# Fitting a minibinder to a bacterial thiolase domain

The target is a bacterial protein containing a thiolase C-terminal domain, and the sequence shown may be just one domain of it.

Target sequence: MGPVVGPAQMTVDTAAQAYNEAGIGPEDLDLVQVHDAFAIEELEYYELLGLCKPGEAEKCIEEGHFELHGRLPVSTDGGLIARGHPGGPTGLAQIWETSLQLRGEAGKRQVEGARIGLCHMMGGGSVCVIHILQRD

Starting binder, 69 residues: MAVRFFLTRRYRNENGDLVIVSFEIVFDEDTGEFTTVVRSDDDDDDDDEEAERYRLIVIRLLRFIFGRR

The site centers on a target strand running from Ser126 to Arg135, flanked by helical surfaces at Met10 to Ala22 and Leu92 to Arg103. The binder pairs its first strand with that strand and lays its helix against the surface around target Trp96.

All structures and binding outcomes here are computed, and none has been checked by experiment. Each round makes swaps in the working design, the best so far, and is compared with it. Swaps always name binder residues.

## Round 1

What does M1L/I65Y/F66D do at the two ends of the binder?

The result is a far poorer predicted binder, and the swaps are dropped. In the working design, Met1 rests on target Arg135, while helix residues Ile65 and Phe66 cover target Trp96, Ser99 and Arg103. The variant cannot be placed reliably, so its contacts are unknown. A bulkier ring at 65 or a charge at 66 may disrupt this packing, but neither is tested alone.

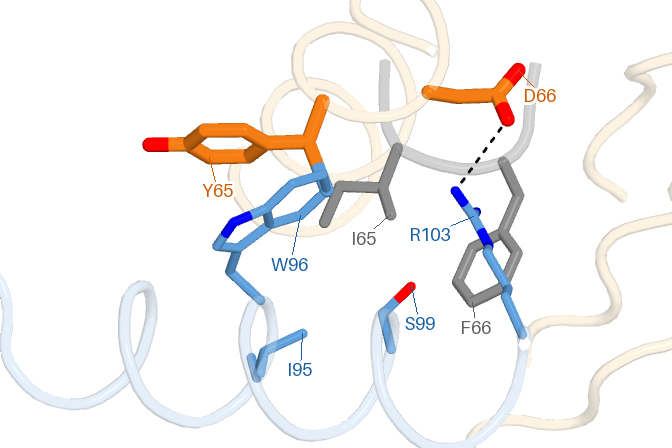
I65Y/F66D is shown near target Ile95, Trp96, Ser99 and Arg103, with old side chains gray, new ones orange and target residues blue. Throughout, dashed lines are the polar contacts of just the one model drawn; some don't hold up in repeat predictions, and the text doesn't count them.

## Round 2

How does R4Q/I65V/F66A fare, with a swap in the first strand and two in the helix?

It is a poorer predicted binder and is set aside. Gln4 keeps the backbone hydrogen bond to target Gln134 but lacks arginine's salt bridge to target Asp136. Val65 still touches target Trp96 and Ser99, while Ala66 gives up the ring's packing on target Ser99 and Arg103. A new salt bridge from binder Glu29 to target Arg103 apparently does not make up the difference.

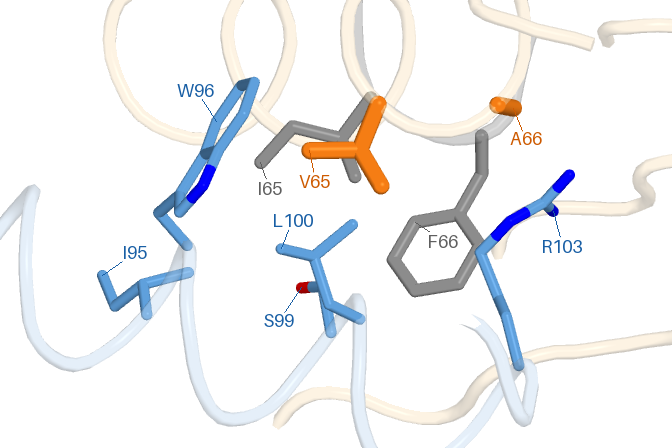
I65V/F66A is shown with target Ile95, Trp96, Ser99 and Arg103.

## Round 3

What follows from L18R/R39N/F64I, spread over the second strand, a loop and the helix?

A poorer predicted binder results, so the working design stands. Leu18 only grazes target Met10, and arginine finds no stable partner there. Asn39 loses arginine's contact with target Glu21, and Ile64 hardly reaches target Trp96, against which phenylalanine packs. Losing that aromatic pairing is one plausible cost.

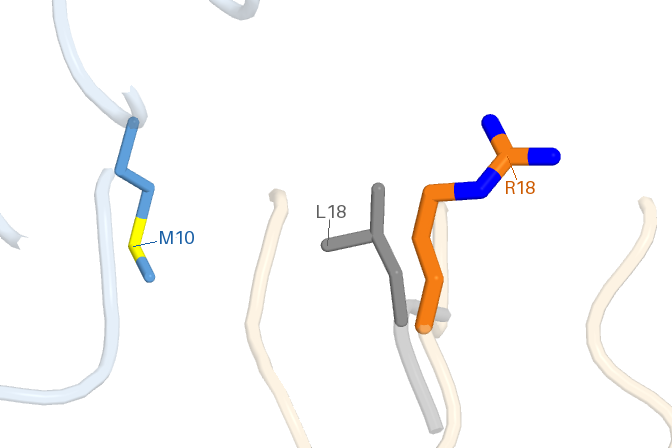
L18R is shown beside target Met10.

## Round 4

What happens when V3R/F66N puts polar side chains in the first strand and the helix?

This variant is a poorer predicted binder and is not kept. Val3 normally lies against target Arg135, and Phe66 against target Ser99 and Arg103. The new arrangement is too uncertain to read. Arg3 might be repelled by the target's arginines, and Asn66 offers little nonpolar surface.

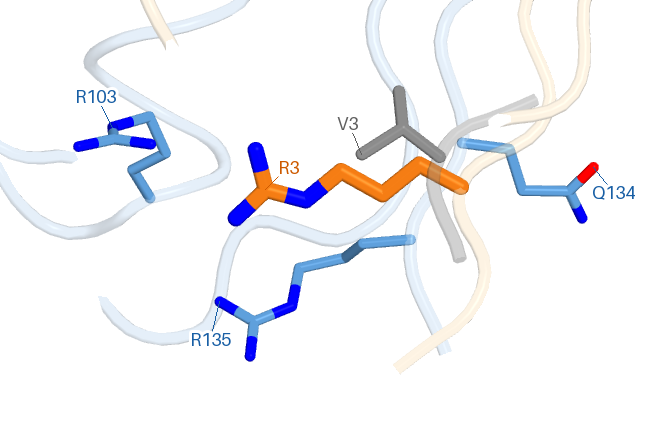
V3R is shown with target Arg103, Gln134 and Arg135.

## Round 5

How does V3S/S22Q, one swap in each of the first two strands, compare?

It too is a poorer predicted binder and is discarded. Ser3 only brushes target Gln134 and Arg135, and Gln22 packs on target Glu21 in place of serine's hydrogen bond. Binder Phe5 also loses target Ile95 and His131. New contacts appear farther along the strand, but the weakened packing near its start may matter more.

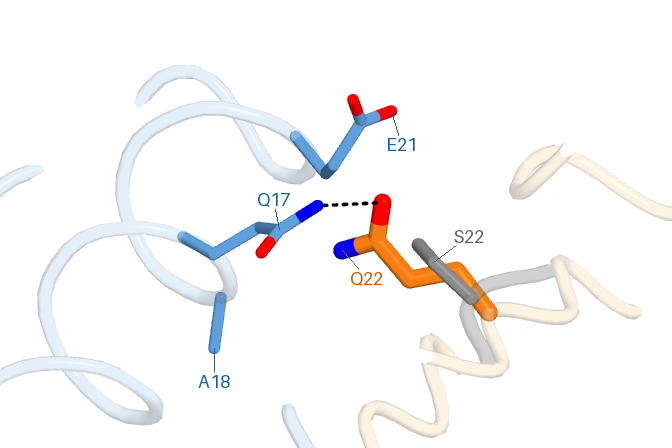
S22Q is shown with target Gln17, Ala18 and Glu21.

## Round 6

What does V3L do by itself?

Even this conservative swap gives a poorer predicted binder, so Val3 stays. Valine packs on target Arg135, whereas the leucine variant has no dependable placement and no contacts to explain the result. Valine's branching next to the backbone suits strands, which may contribute. Being nonpolar is evidently not enough here.

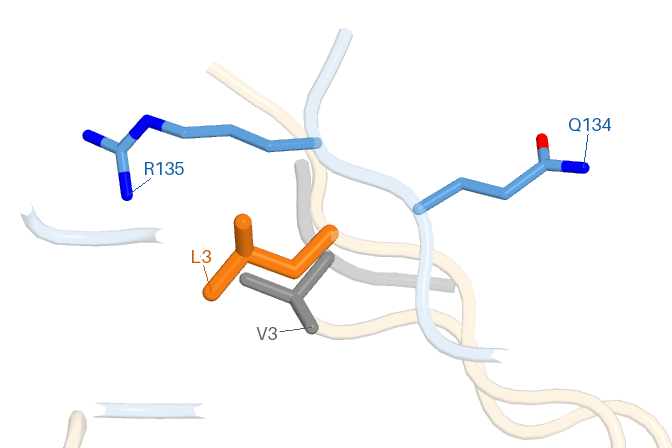
V3L is shown with target Gln134 and Arg135.

## Round 7

What comes of S22V in the second strand?

The variant is a comparable predicted binder, and the working design keeps serine. Val22 trades the hydrogen bond to target Glu21 for packing on the same residue, and binder Arg39 now forms a salt bridge with it. Serine's bond seems replaceable, at least with this compensation.

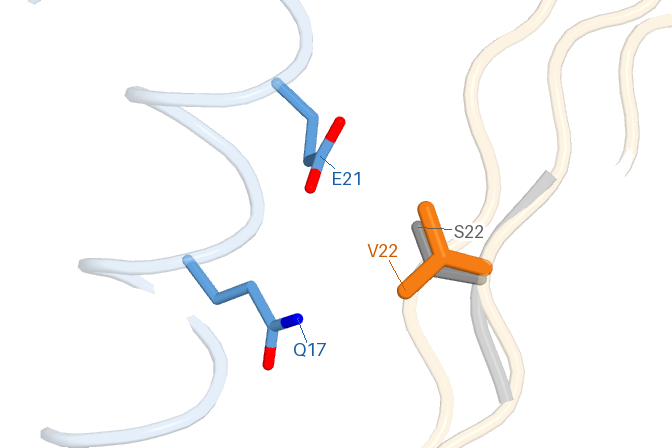
S22V is shown with target Gln17 and Glu21.

## Round 8

How does F5L in the first strand change things?

It is about as good a predicted binder and is not adopted in this round. Leucine touches the same target residues as phenylalanine: Ile95, His131 and Leu133. The binder's helix gains contacts with target Leu92 and Ile95, while binder Phe6 loses its packing on target Ile132. This mostly nonpolar patch appears not to require a ring.

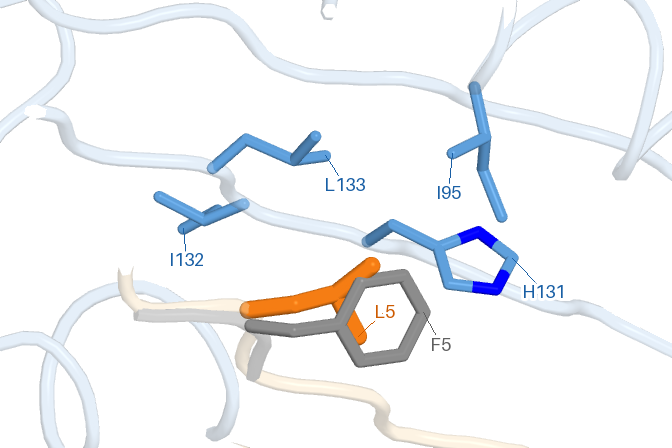
F5L is shown with target Ile95, His131, Ile132 and Leu133.

## Round 9

What about V3A/R4Y, at neighboring strand positions?

Together they make a far poorer predicted binder, and both are dropped. The variant's position on the target is unresolved. Alanine has less surface than valine to lay on target Arg135, and tyrosine cannot replace arginine's salt bridge to target Asp136. Either loss could loosen this end of the strand.

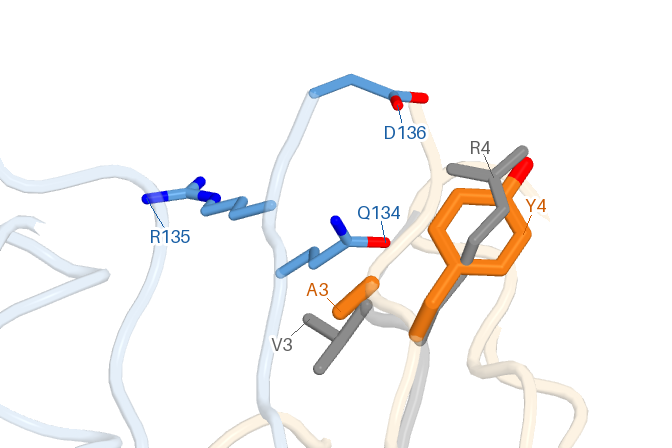
V3A/R4Y is shown with target Gln134, Arg135 and Asp136.

## Round 10

How does F6L fare, in the middle of the first strand?

Leucine makes this a poorer predicted binder, so Phe6 remains. The phenylalanine ring spans target Glu21, Ala22, Ile132 and Gln134. Leucine keeps the backbone bond to target Ile132, but its side chain touches only the target helix, at Ala18, Glu21 and Ala22. The position seems to favor a ring broad enough to bridge helix and strand.

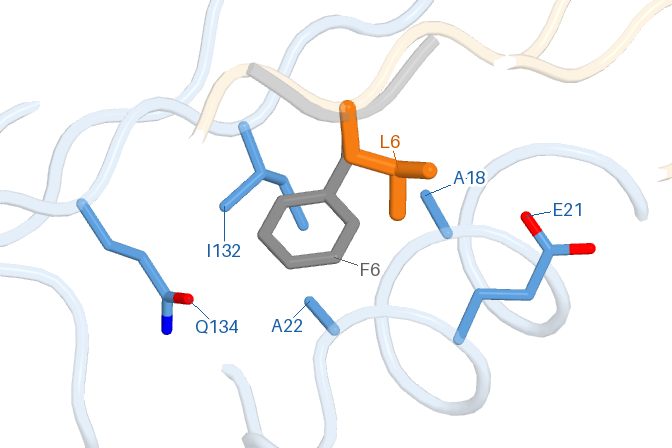
F6L is shown with target Ala18, Glu21, Ala22, Ile132 and Gln134.

## Round 11

What does S22G/E29M do in the second strand and the following loop?

The pair yields a poorer predicted binder and is left behind. Gly22 loses the hydrogen bond to target Glu21, Met29 loses the salt bridge to target Arg135, and neither finds a lasting replacement. Binder Val3 and Arg39 also lose their packing. Unlike valine at 22, glycine offers no side chain in exchange, though its share of the loss is unknown.

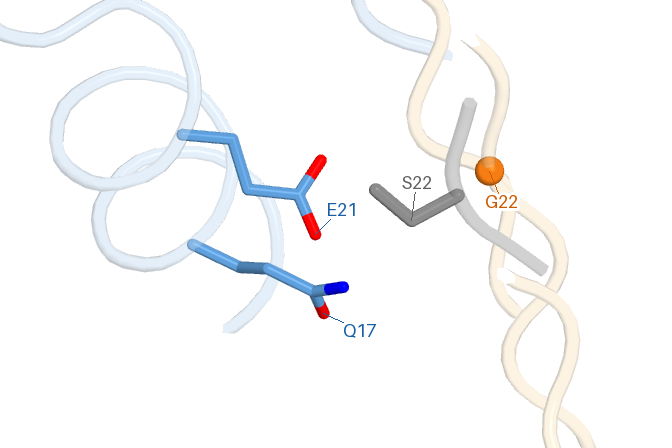
S22G is shown with target Gln17 and Glu21.

## Round 12

Where does A2T/E29Y lead, changing the start of the first strand and a loop?

It leads to a poorer predicted binder, and the working design is unchanged. Thr2 keeps the backbone pairing with target Asp136 and adds a hydrogen bond to it. Tyr29 forfeits the salt bridge to target Arg135 and only skims target Arg103. Rounds 11 and 12 both suggest that the acid at 29 is useful, although neither isolates it.

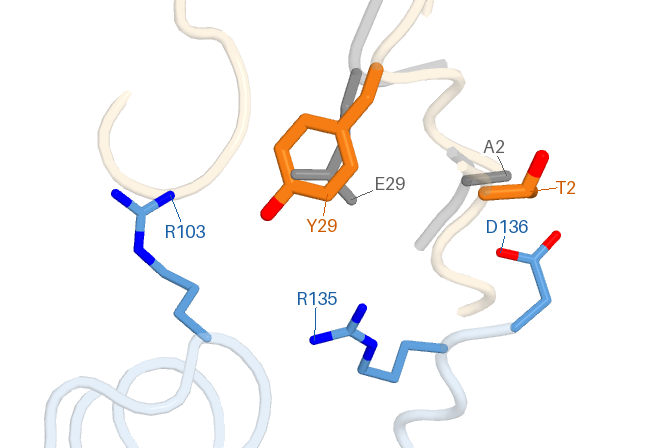
A2T/E29Y is shown with target Arg103, Arg135 and Asp136.

## Round 13

What happens with F6W/T8V, on one face of the first strand?

This is a better predicted binder and becomes the working design. Trp6 retains phenylalanine's contacts and adds a hydrogen bond to the backbone of target Glu21, which its ring NH can donate. Val8 matches threonine's shape and contacts, lying on target Thr14, Gln17 and Ala18 with a less polar surface. The added bond is a plausible source of the gain, but either swap could contribute.

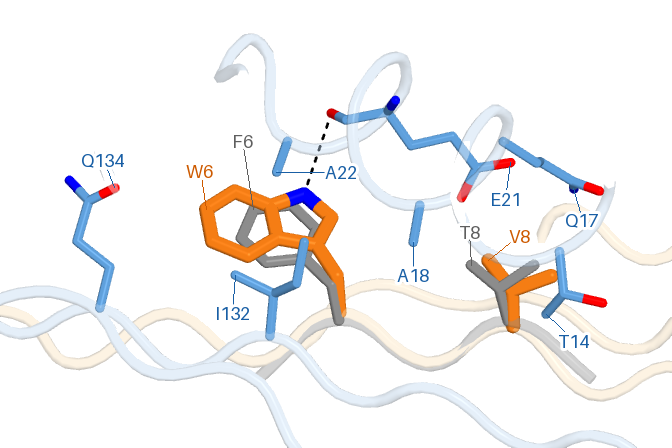
F6W/T8V is shown with target Thr14, Gln17, Ala18, Glu21, Ala22, Ile132 and Gln134.

## Round 14

What does I65L do near the end of the helix?

The swap produces a better predicted binder and is carried forward. Like isoleucine, Leu65 packs on target Trp96 and Ser99 and hydrogen-bonds through its backbone to target Arg103. Binder Arg39 regains a contact with target Glu21 that lapsed in round 13. The contacts at 65 do not explain the gain, though leucine's greater preference for helices may help.

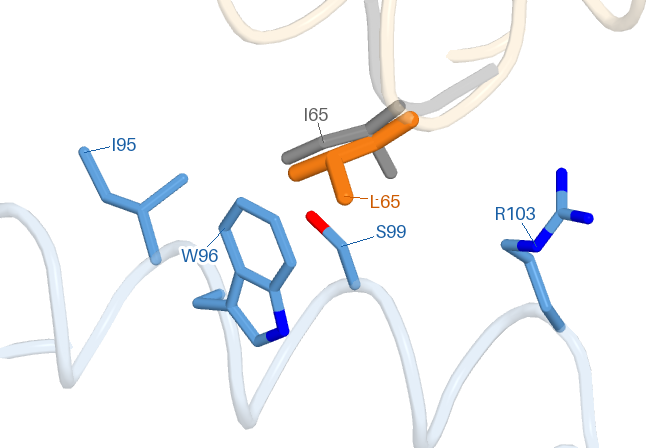
I65L is shown with target Ile95, Trp96, Ser99 and Arg103.

## Round 15

How does V3I/W6L/L61V compare, altering both the first strand and the helix?

It is a far poorer predicted binder, and none of the swaps is kept. Ile3 still lies on target Arg135, but Leu6 loses tryptophan's hydrogen bond to target Glu21 and its reach to target Gln134. The shorter Val61 keeps target Leu92 while losing Ile95 and Trp96. Strand and helix packing both thin out, and the loss at 6 echoes round 10.

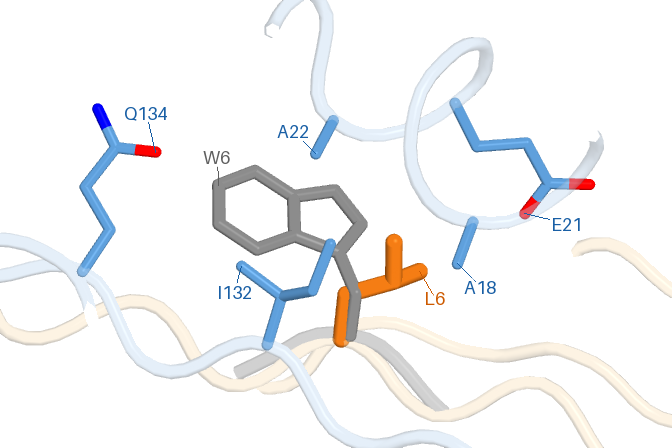
W6L is shown with target Ala18, Glu21, Ala22, Ile132 and Gln134.

## Round 16

What comes of F5L/L7K/R12Y, all along the first strand?

The combination is a better predicted binder and replaces the working design. Leu5 keeps phenylalanine's contacts. Leu7 touches only target His131 at this stage, whereas Lys7 also reaches target Val129, probably with its long carbon chain. Arg12's hydrogen bond to the backbone of target Pro3 gives way to Tyr12, which packs on target Val4, Val5 and Met10 and bonds to the Val5 backbone. Since F5L alone made little difference earlier, the gain probably involves the other two swaps, which are not tested apart.

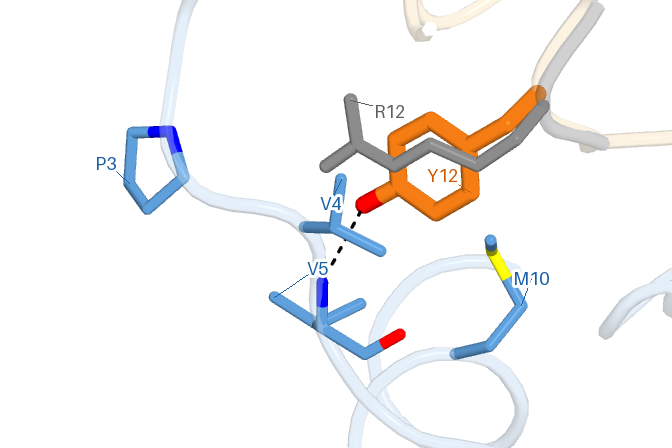
R12Y is shown with target Pro3, Val4, Val5 and Met10.

## The resulting design

The best design carries F5L/F6W/L7K/T8V/R12Y/I65L, from rounds 13, 14 and 16. It is a far better predicted binder than the start, with a confidently modeled interface.

Final sequence: MAVRLWKVRRYYNENGDLVIVSFEIVFDEDTGEFTTVVRSDDDDDDDDEEAERYRLIVIRLLRFLFGRR

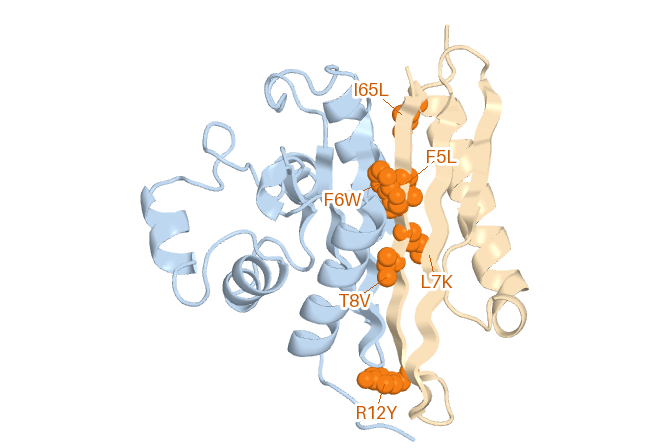
The whole final complex shows the target in pale blue and the binder in pale orange, with side chains that differ from the start as orange spheres.

## What this target wants

The predictions favor a binder strand whose positions 2, 4, 6, 8 and 10 pair through the backbone with target Asp136, Gln134, Ile132, Ile130 and Cys128. Along it, they favor valine at 3 and a broad aromatic at 6, while either leucine or phenylalanine serves at 5. Tryptophan at 6 with valine at 8, and lysine at 7 with tyrosine at 12, are supported as parts of combinations.

On the binder's helix, the favored set is Leu61, Phe64, Leu65 and Phe66, covering the target surface from Ile95 to Arg103. Only the preference for leucine over isoleucine at 65 is tested alone. At the rim, binder Arg4 and Glu29 complement target Asp136 and Arg135, and position 22 accepts serine or valine.

The clearest swaps to avoid are leucine at 3 or 6. With less certainty, because the swaps come in groups, the predictions also disfavor other replacements of Val3, removal of the charges at 4 and 29, and smaller or more polar side chains on the helix's contact face.